# Edits to an antibody Fv against a collagen-binding domain from Bacilli

The binder covered a patch of neighbouring β-strands and adjoining loops on its target, the collagen-binding domain of an LPXTG-anchored cell surface adherence protein from Bacilli. This surface mixed nonpolar side chains with lysines and a glutamate. All structures and all changes in binding described here came from computation, not from experiment.

Target sequence: STGDVTLTKTDATTKAALAGAVYELQDATGKVLKMGLTTDTTGQLTVSGLTAGNYQFVETKAPSGYQLNAAPLSFTIKPNQTAVVTVAATDEPVTEPG

Starting Fv sequences: VH: QVQLQQSGAELVRPGTSVKISCKASGYTSTFYPIGWVKQRPGHGLEWIGDILLGDGTTNYNEKFKGKATLTADTSSSTAYMQLSSLTSEDSAVYFCATRQKGGGYWGQGTTLTVSS VL: DIQMTQSSSSFSVSLGDRTTITCKASEDIEDMLAWFQQKPGNAPRLLISGASILETGVPSRFSGSGSGKDYTLSITSLQTEDVATYYCQQMKSDLITFGGGTKLEIK

The two are predicted to dock like this:
Amino acid sequence: STGDVTLTKTDATTKAALAGAVYELQDATGKVLKMGLTTDTTGQLTVSGLTAGNYQFVETKAPSGYQLNAAPLSFTIKPNQTAVVTVAATDEPVTEPG
Amino acid sequence: QVQLQQSGAELVRPGTSVKISCKASGYTSTFYPIGWVKQRPGHGLEWIGDILLGDGTTNYNEKFKGKATLTADTSSSTAYMQLSSLTSEDSAVYFCATRQKGGGYWGQGTTLTVSS
Amino acid sequence: DIQMTQSSSSFSVSLGDRTTITCKASEDIEDMLAWFQQKPGNAPRLLISGASILETGVPSRFSGSGSGKDYTLSITSLQTEDVATYYCQQMKSDLITFGGGTKLEIK
């Protein structure tokens, strides 16, 4: 069986939805499984049909005006996963360079 | 802001071994596998293998098993590649690169010359 | 292993022209393709990931397209600094593989 995951992307402070963040989906060893996963106007992206296992999302391009936050966001798809797994992600706005 | 800094050029004799380093800096460098790429004129680019700095998990191109050994020092964020039983076929430029995006960040390259 | 084929090893093009470089995979790679630019003495530079996603800082005259097994890098309004060798690369399989490269030269 397979499961689904939804990532929700927001501004770390204001919690406003952030469209245009681009992610990779990787397995636990860092193998890239999907690329170009982009948050929509509600700040969301969904990946369907994942086999049971451990995965991570990695941001590869930040939304305009935001700093890239490349820390991996881990999640698990269980055998017989019925609920959509949810993952929360945030970015901080770009600050002016010194 | 990830940077990869490789050790310097090597001139070595056949039959010996060499160890090339790749020091990663920047917040994201410790979360991505560090891969190694061989480039010789006329042979293009070949992915040798990669290593996850956090836990040392390796993946090798079968062609390079027995030739290359990948290790890491997590405390210094440094990946290493040892090449053994060197021949003239091993003369090349070797790059380290993060695996993310297929090669999001690259080291400057290390030239290895195997000469008698 | 997934073989990546770039059918032309070199092109001669005029400044200002549009050019395309093609790359064919031996099997469906599901857009898990990157394009790199390399100039002599330098490391490869990522231009495009995920078949079509332009890397930050890469000029917009570069674009990527394609799906399945067939992919294309386009350069509009060719500039002198675009003279380089271009490689495609897949990461669908456990083993990353590159195309043989396509060298752009000025007529």

Antibody residues are labelled heavy or light and numbered sequentially along each chain, without a standard antibody scheme.

In the starting model, the light chain lay along the target stretch from Lys31 to Met35 and also reached target Val22 and Lys61. The first heavy-chain loop, CDR-H1, met target Gly30, Val58, Ala71 and Pro72, while CDR-H3 met target Glu24 and Thr60. Each trial was made on the current lead, initially the starting design, and compared with it.

## Trial 1: lysine in place of light Gly50

With lysine in place of light Gly50, predicted binding was much weaker. The glycine, in CDR-L2, had only grazed target Met35, and the variant could not be placed on the target with confidence. Glycine has no side chain and lets a loop approach closely, so a long, charged lysine probably needed more room than was available. The edit was dropped.

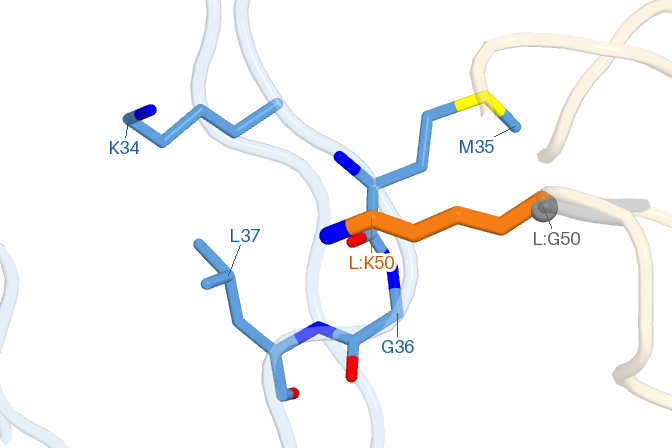
Lysine in place of light Gly50, overlaid on the earlier design's pose beside target Lys34, Met35, Gly36 and Leu37, with the old residue in gray, the new one in orange and the target in blue. These views use one predicted model apiece and draw its polar contacts as dashes; the discussion ignores those that don't recur across predictions.

## Trial 2: glutamine in place of light Glu55

Glutamine in place of light Glu55 reduced predicted binding. This CDR-L2 glutamate had made no persistent contact with the target, yet the variant had no reliable binding pose. Since the edit kept the side chain's size and removed its charge, an indirect electrostatic role was possible, but the contacts offered no explanation. Glutamate was retained.

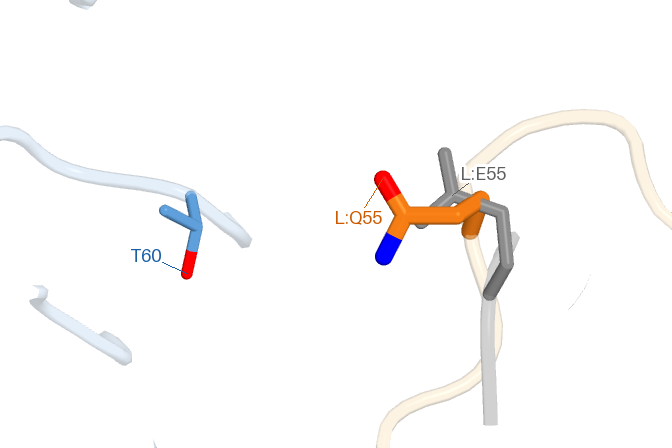
Glutamine in place of light Glu55, shown with target Thr60.

## Trial 3: serine in place of heavy Leu52

Predicted binding was essentially unchanged by serine in place of heavy Leu52. The leucine, in CDR-H2, had brushed target Thr29, whereas the smaller, polar serine made no lasting contact. That light touch on a target loop apparently contributed little in this design. The starting design remained the current lead.

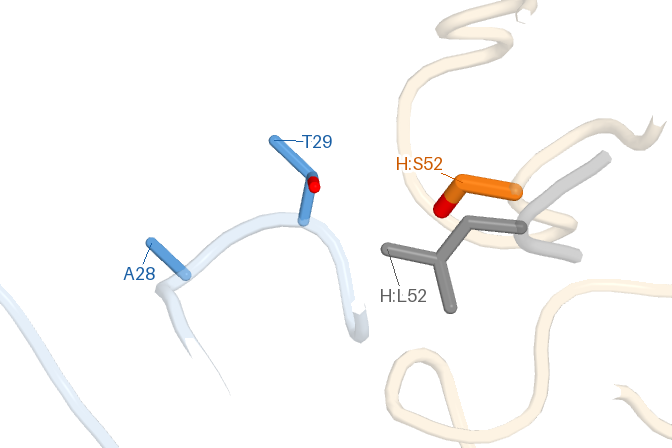
Serine in place of heavy Leu52, near target Ala28 and Thr29.

## Trial 4: isoleucine in place of heavy Pro33 and tryptophan in place of light Leu33

Isoleucine in place of heavy Pro33, together with tryptophan in place of light Leu33, improved predicted binding. In CDR-H1, the isoleucine rested against target Gly30, as the proline had. In CDR-L1, the tryptophan made slight contact with target Met35, where the leucine had made no steady contact. Elsewhere, heavy Tyr32 lost its packing against target Val58.

A branched nonpolar side chain may have fitted well over the exposed backbone at Gly30, or the large tryptophan may have adjusted the light-chain loops near Met35. Neither edit was tested alone, so the gain could not be assigned to either. Both were carried forward in the new lead.

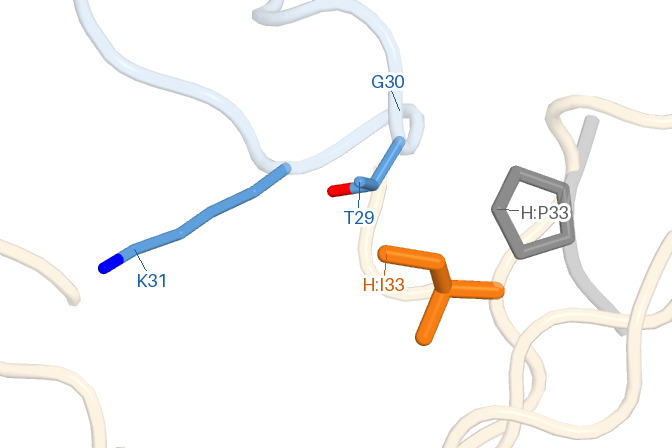
Isoleucine in place of heavy Pro33, with target Thr29, Gly30 and Lys31.

## Trial 5: asparagine in place of light Asp31

Asparagine in place of light Asp31 left predicted binding far weaker. Both side chains made only marginal contact with target Met35 from CDR-L1. Light Asp94 gained packing against target Lys31, while heavy Leu52 lost the packing against target Thr29 that it had in the current lead. These small shifts did not account for so large an effect. The two residues are nearly the same shape, which suggested that the negative charge mattered, and the aspartate was kept.

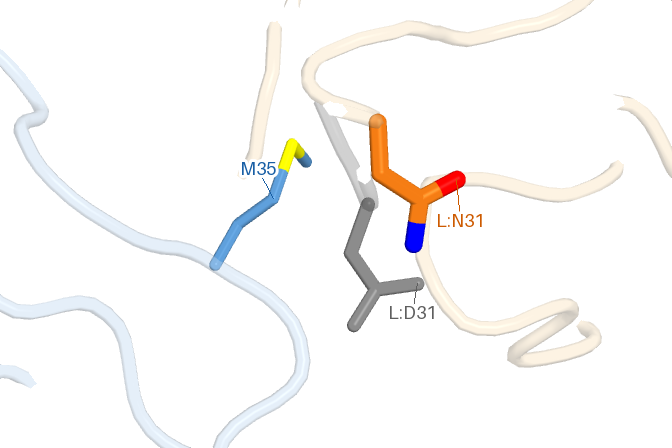
Asparagine in place of light Asp31, beside target Met35.

## Trial 6: serine in place of light Asp94

Predicted binding fell sharply with serine in place of light Asp94. From CDR-L3, the aspartate had formed a salt bridge with target Lys31. The serine held no steady contact with the target, and heavy Leu52 also came away from target Thr29. A short, neutral hydroxyl cannot replace the charge pairing between a carboxylate and a lysine, so loss of the salt bridge was the likely cause. The edit was not kept.

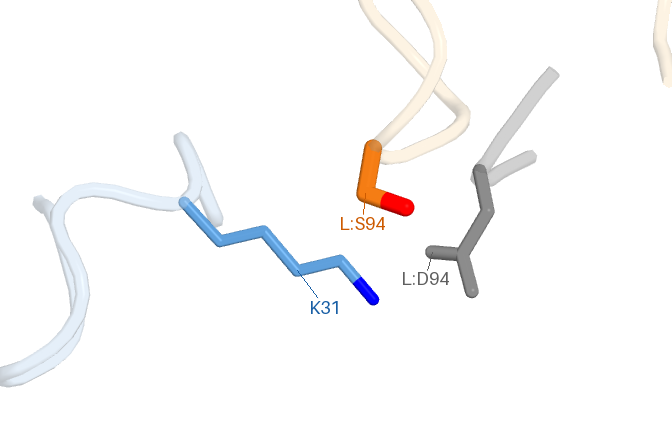
Serine in place of light Asp94, with target Lys31.

## Trial 7: isoleucine in place of light Met32

Isoleucine in place of light Met32 left predicted binding about the same. The methionine, in CDR-L1, had lain across target Val32, Leu33, Lys34 and Met35. Isoleucine kept these contacts except the one with Lys34, and the backbone hydrogen bond from heavy Lys101 to target Glu24 was also lost. A nonpolar side chain of similar volume seemed sufficient for this largely hydrophobic stretch. With no gain, the current lead kept its methionine.

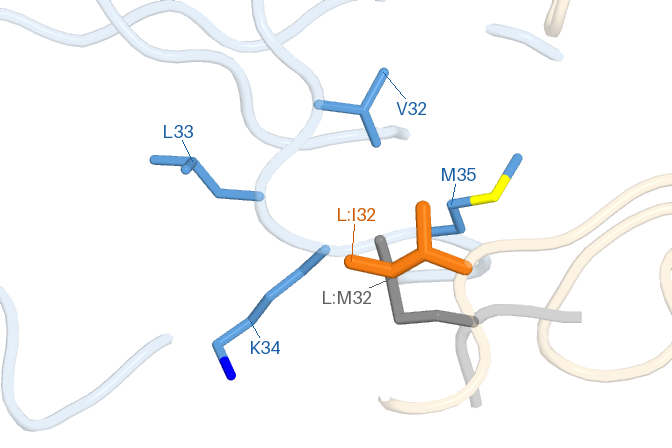
Isoleucine in place of light Met32, along target Val32, Leu33, Lys34 and Met35.

## Trial 8: tyrosine in place of light Met32

With tyrosine in place of light Met32, predicted binding was greatly reduced. Where methionine had fitted against target Val32 through Met35, tyrosine gave no dependable model of the complex. Taken with the isoleucine result, this suggested that the site accepted medium-sized aliphatic side chains but not a larger, rigid ring with a polar tip. Methionine again stayed.

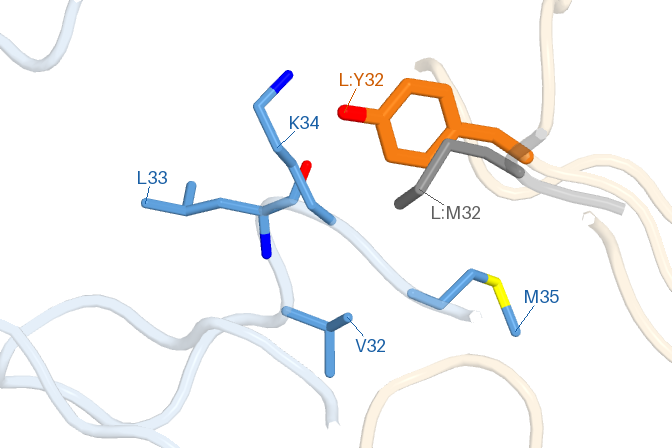
Tyrosine in place of light Met32, overlaid on the earlier design's pose with target Val32, Leu33, Lys34 and Met35.

## Trial 9: isoleucine in place of heavy Leu52 and serine in place of light Asp94

Combining isoleucine in place of heavy Leu52 with serine in place of light Asp94 made predicted binding much weaker. In the current lead, the leucine lay against target Thr29 and the aspartate paired with target Lys31. The variant's position on the target was uncertain. The serine edit had already caused a large loss by itself and could have explained this one, leaving the effect of isoleucine unknown. Neither edit was carried forward.

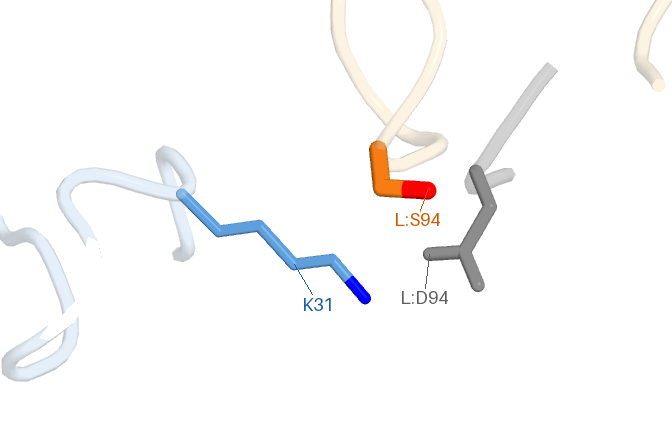
Serine in place of light Asp94 in the two-edit variant, shown with target Lys31.

## Trial 10: glutamine in place of light Asp31

Glutamine in place of light Asp31 markedly reduced predicted binding. The aspartate had only skimmed target Met35, but with glutamine no trustworthy pose emerged. Two neutral amides of different lengths had now given large losses here. The carboxylate may have supported the loop's shape or attracted nearby target lysines, although the contacts showed neither role. The current lead was unchanged.

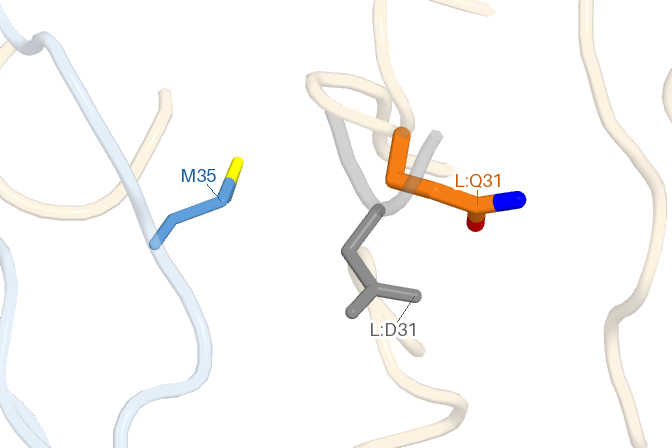
Glutamine in place of light Asp31, near target Met35.

## Trial 11: leucine in place of light Gly50 and tyrosine in place of light Leu54

Predicted binding was far weaker with leucine in place of light Gly50 and tyrosine in place of light Leu54. In the current lead, the glycine sat lightly against target Met35 and Gly36, and the backbone of Leu54 was hydrogen-bonded to target Lys61. With both CDR-L2 residues enlarged, the complex could not be modelled confidently. Crowding at light position 50 would have agreed with the earlier lysine result, but the tyrosine could also have contributed. Both edits were discarded.

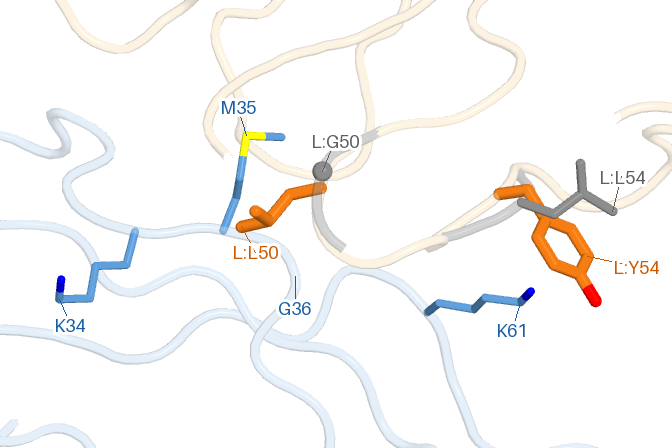
Leucine in place of light Gly50 and tyrosine in place of light Leu54, overlaid on the earlier design's pose with target Lys34, Met35, Gly36 and Lys61.

## Trial 12: alanine in place of heavy Gly102

Alanine in place of heavy Gly102 gave stronger predicted binding. The glycine, in CDR-H3, had made no consistent contact, whereas the alanine formed a hydrogen bond to target Glu24 through its backbone. Nearby, heavy Gln100 gained a hydrogen bond to the backbone of target Gly30 and packing against target Val32. Alanine allows fewer backbone conformations than glycine, so it may have settled the loop into a shape that served both positions. This variant became the current lead.

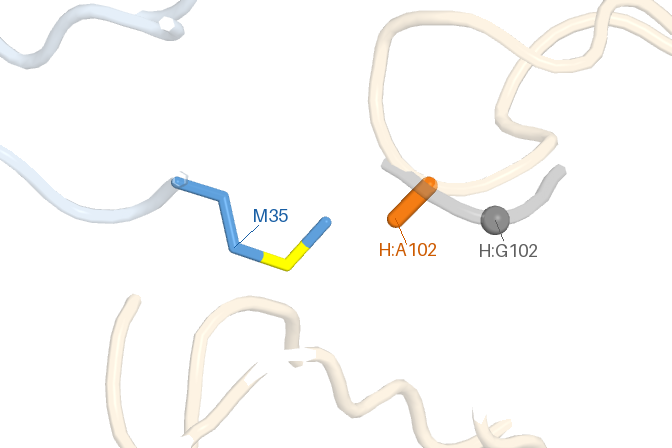
Alanine in place of heavy Gly102, with target Met35.

## Trial 13: glutamate in place of heavy Gln100

Glutamate in place of heavy Gln100 caused a large drop in predicted binding. The glutamine's hydrogen bond to target Gly30 and its packing against target Val32 gave way to faint contacts with target Glu24 and Gln26, and the binding pose shifted. Unlike glutamine, a charged glutamate side chain cannot donate a hydrogen bond to a backbone carbonyl, and it may also have been repelled by Glu24. Glutamine was retained.

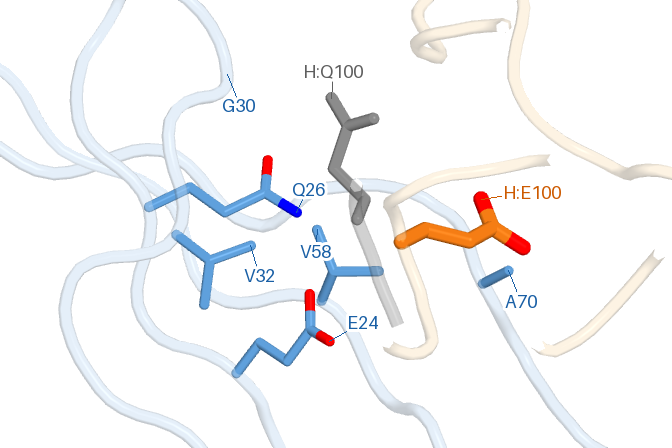
Glutamate in place of heavy Gln100, among target Glu24, Gln26, Gly30, Val32, Val58 and Ala70.

## Trial 14: histidine in place of heavy Lys101

Predicted binding improved with histidine in place of heavy Lys101. Like the lysine, the histidine bonded to target Glu24 through its backbone and lay against target Thr60, while heavy Gln100 lost its packing against target Val32. The contacts therefore did not explain the gain. The lysine had shown no salt bridge, so its charge may have been dispensable, and a compact ring may have sat better against the threonine. The edit was carried forward into the current lead.

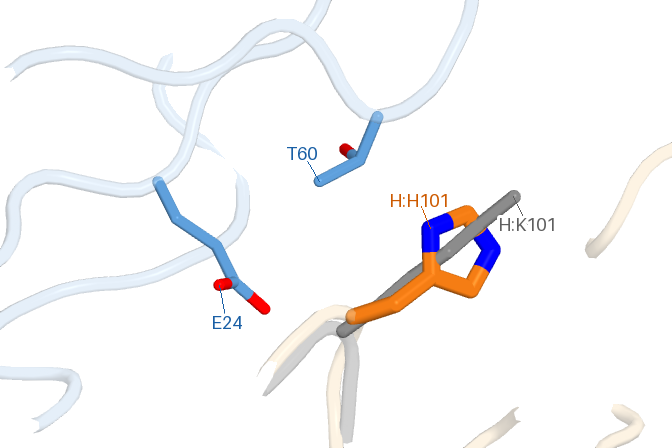
Histidine in place of heavy Lys101, with target Glu24 and Thr60.

## Trial 15: arginine in place of heavy Gln100 and proline in place of light Leu54

Arginine in place of heavy Gln100, paired with proline in place of light Leu54, left predicted binding greatly reduced. The arginine lost the hydrogen bond to target Gly30 and made only glancing contacts with target Glu24, Gln26 and Pro72. The proline lost the backbone hydrogen bond to target Lys61, and heavy Ala102 lost the packing against target Met35 that it had in the current lead. Arginine may have been too long for the site, and proline may have distorted CDR-L2, but their effects could not be separated. Neither was kept.

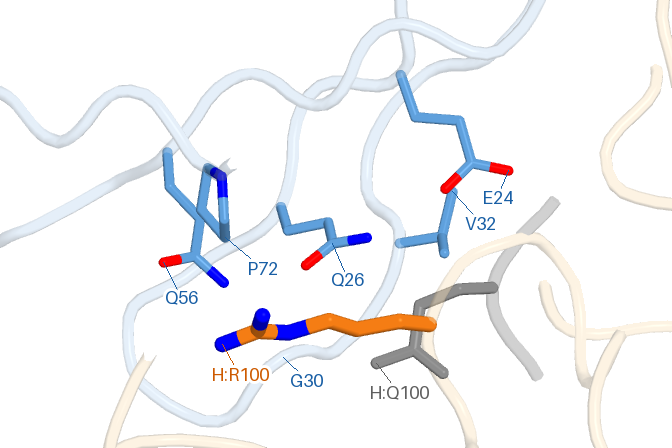
Arginine in place of heavy Gln100, with target Glu24, Gln26, Gly30, Val32, Gln56 and Pro72.

## The final design

The best design overall came from trial 14. It differed from the start by heavy Ile33, His101 and Ala102 and light Trp33. Its predicted binding was much stronger than that of the starting design, and its interface was modelled with confidence.

Final Fv sequences: VH: QVQLQQSGAELVRPGTSVKISCKASGYTSTFYIIGWVKQRPGHGLEWIGDILLGDGTTNYNEKFKGKATLTADTSSSTAYMQLSSLTSEDSAVYFCATRQHAGGYWGQGTTLTVSS VL: DIQMTQSSSSFSVSLGDRTTITCKASEDIEDMWAWFQQKPGNAPRLLISGASILETGVPSRFSGSGSGKDYTLSITSLQTEDVATYYCQQMKSDLITFGGGTKLEIK

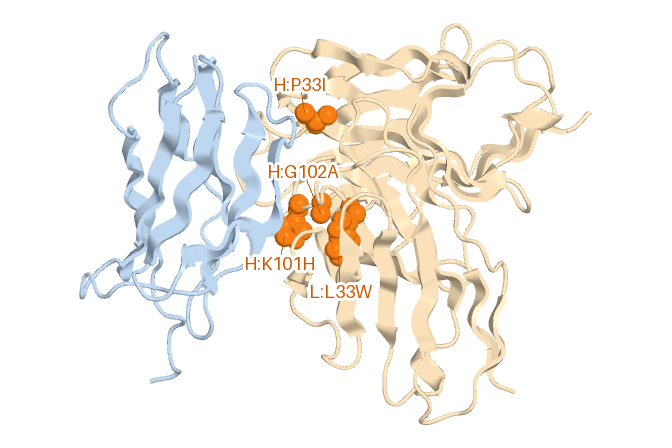
The whole final complex, with the target in pale blue, the binder in pale orange and the side chains that differ from the start as orange spheres.

## What the predictions favored on this target

On the light chain, the predictions favored a medium-sized nonpolar side chain, methionine or isoleucine, at position 32 against target Val32 to Met35, and an aspartate at position 94 to pair with target Lys31. They also favored keeping light Gly50 small and keeping the acidic light Asp31 and Glu55, although those two made little or no direct contact. Light Met91 against target Met35, light Ala51 and Ile53 against target Gly36, and the backbone bond from light Leu54 to target Lys61 completed this side, but none was tested alone.

On the heavy chain, they favored a neutral glutamine at position 100 to bond with the backbone of target Gly30, followed by histidine and alanine, whose backbones engaged target Glu24 and which lay against target Thr60 and Met35, respectively. Heavy Ile33, over target Gly30 and Lys31, was favored as a pair with light Trp33. Heavy Phe31 covered target Pro72 but was never varied, and heavy position 52 tolerated serine in the starting design.

The predictions argued against neutralizing light Asp31, Glu55 or Asp94, placing tyrosine at light position 32, adding bulk at light position 50, or putting glutamate at heavy position 100. Arginine at heavy position 100 and tyrosine or proline at light position 54 were disfavored only in combination with other edits.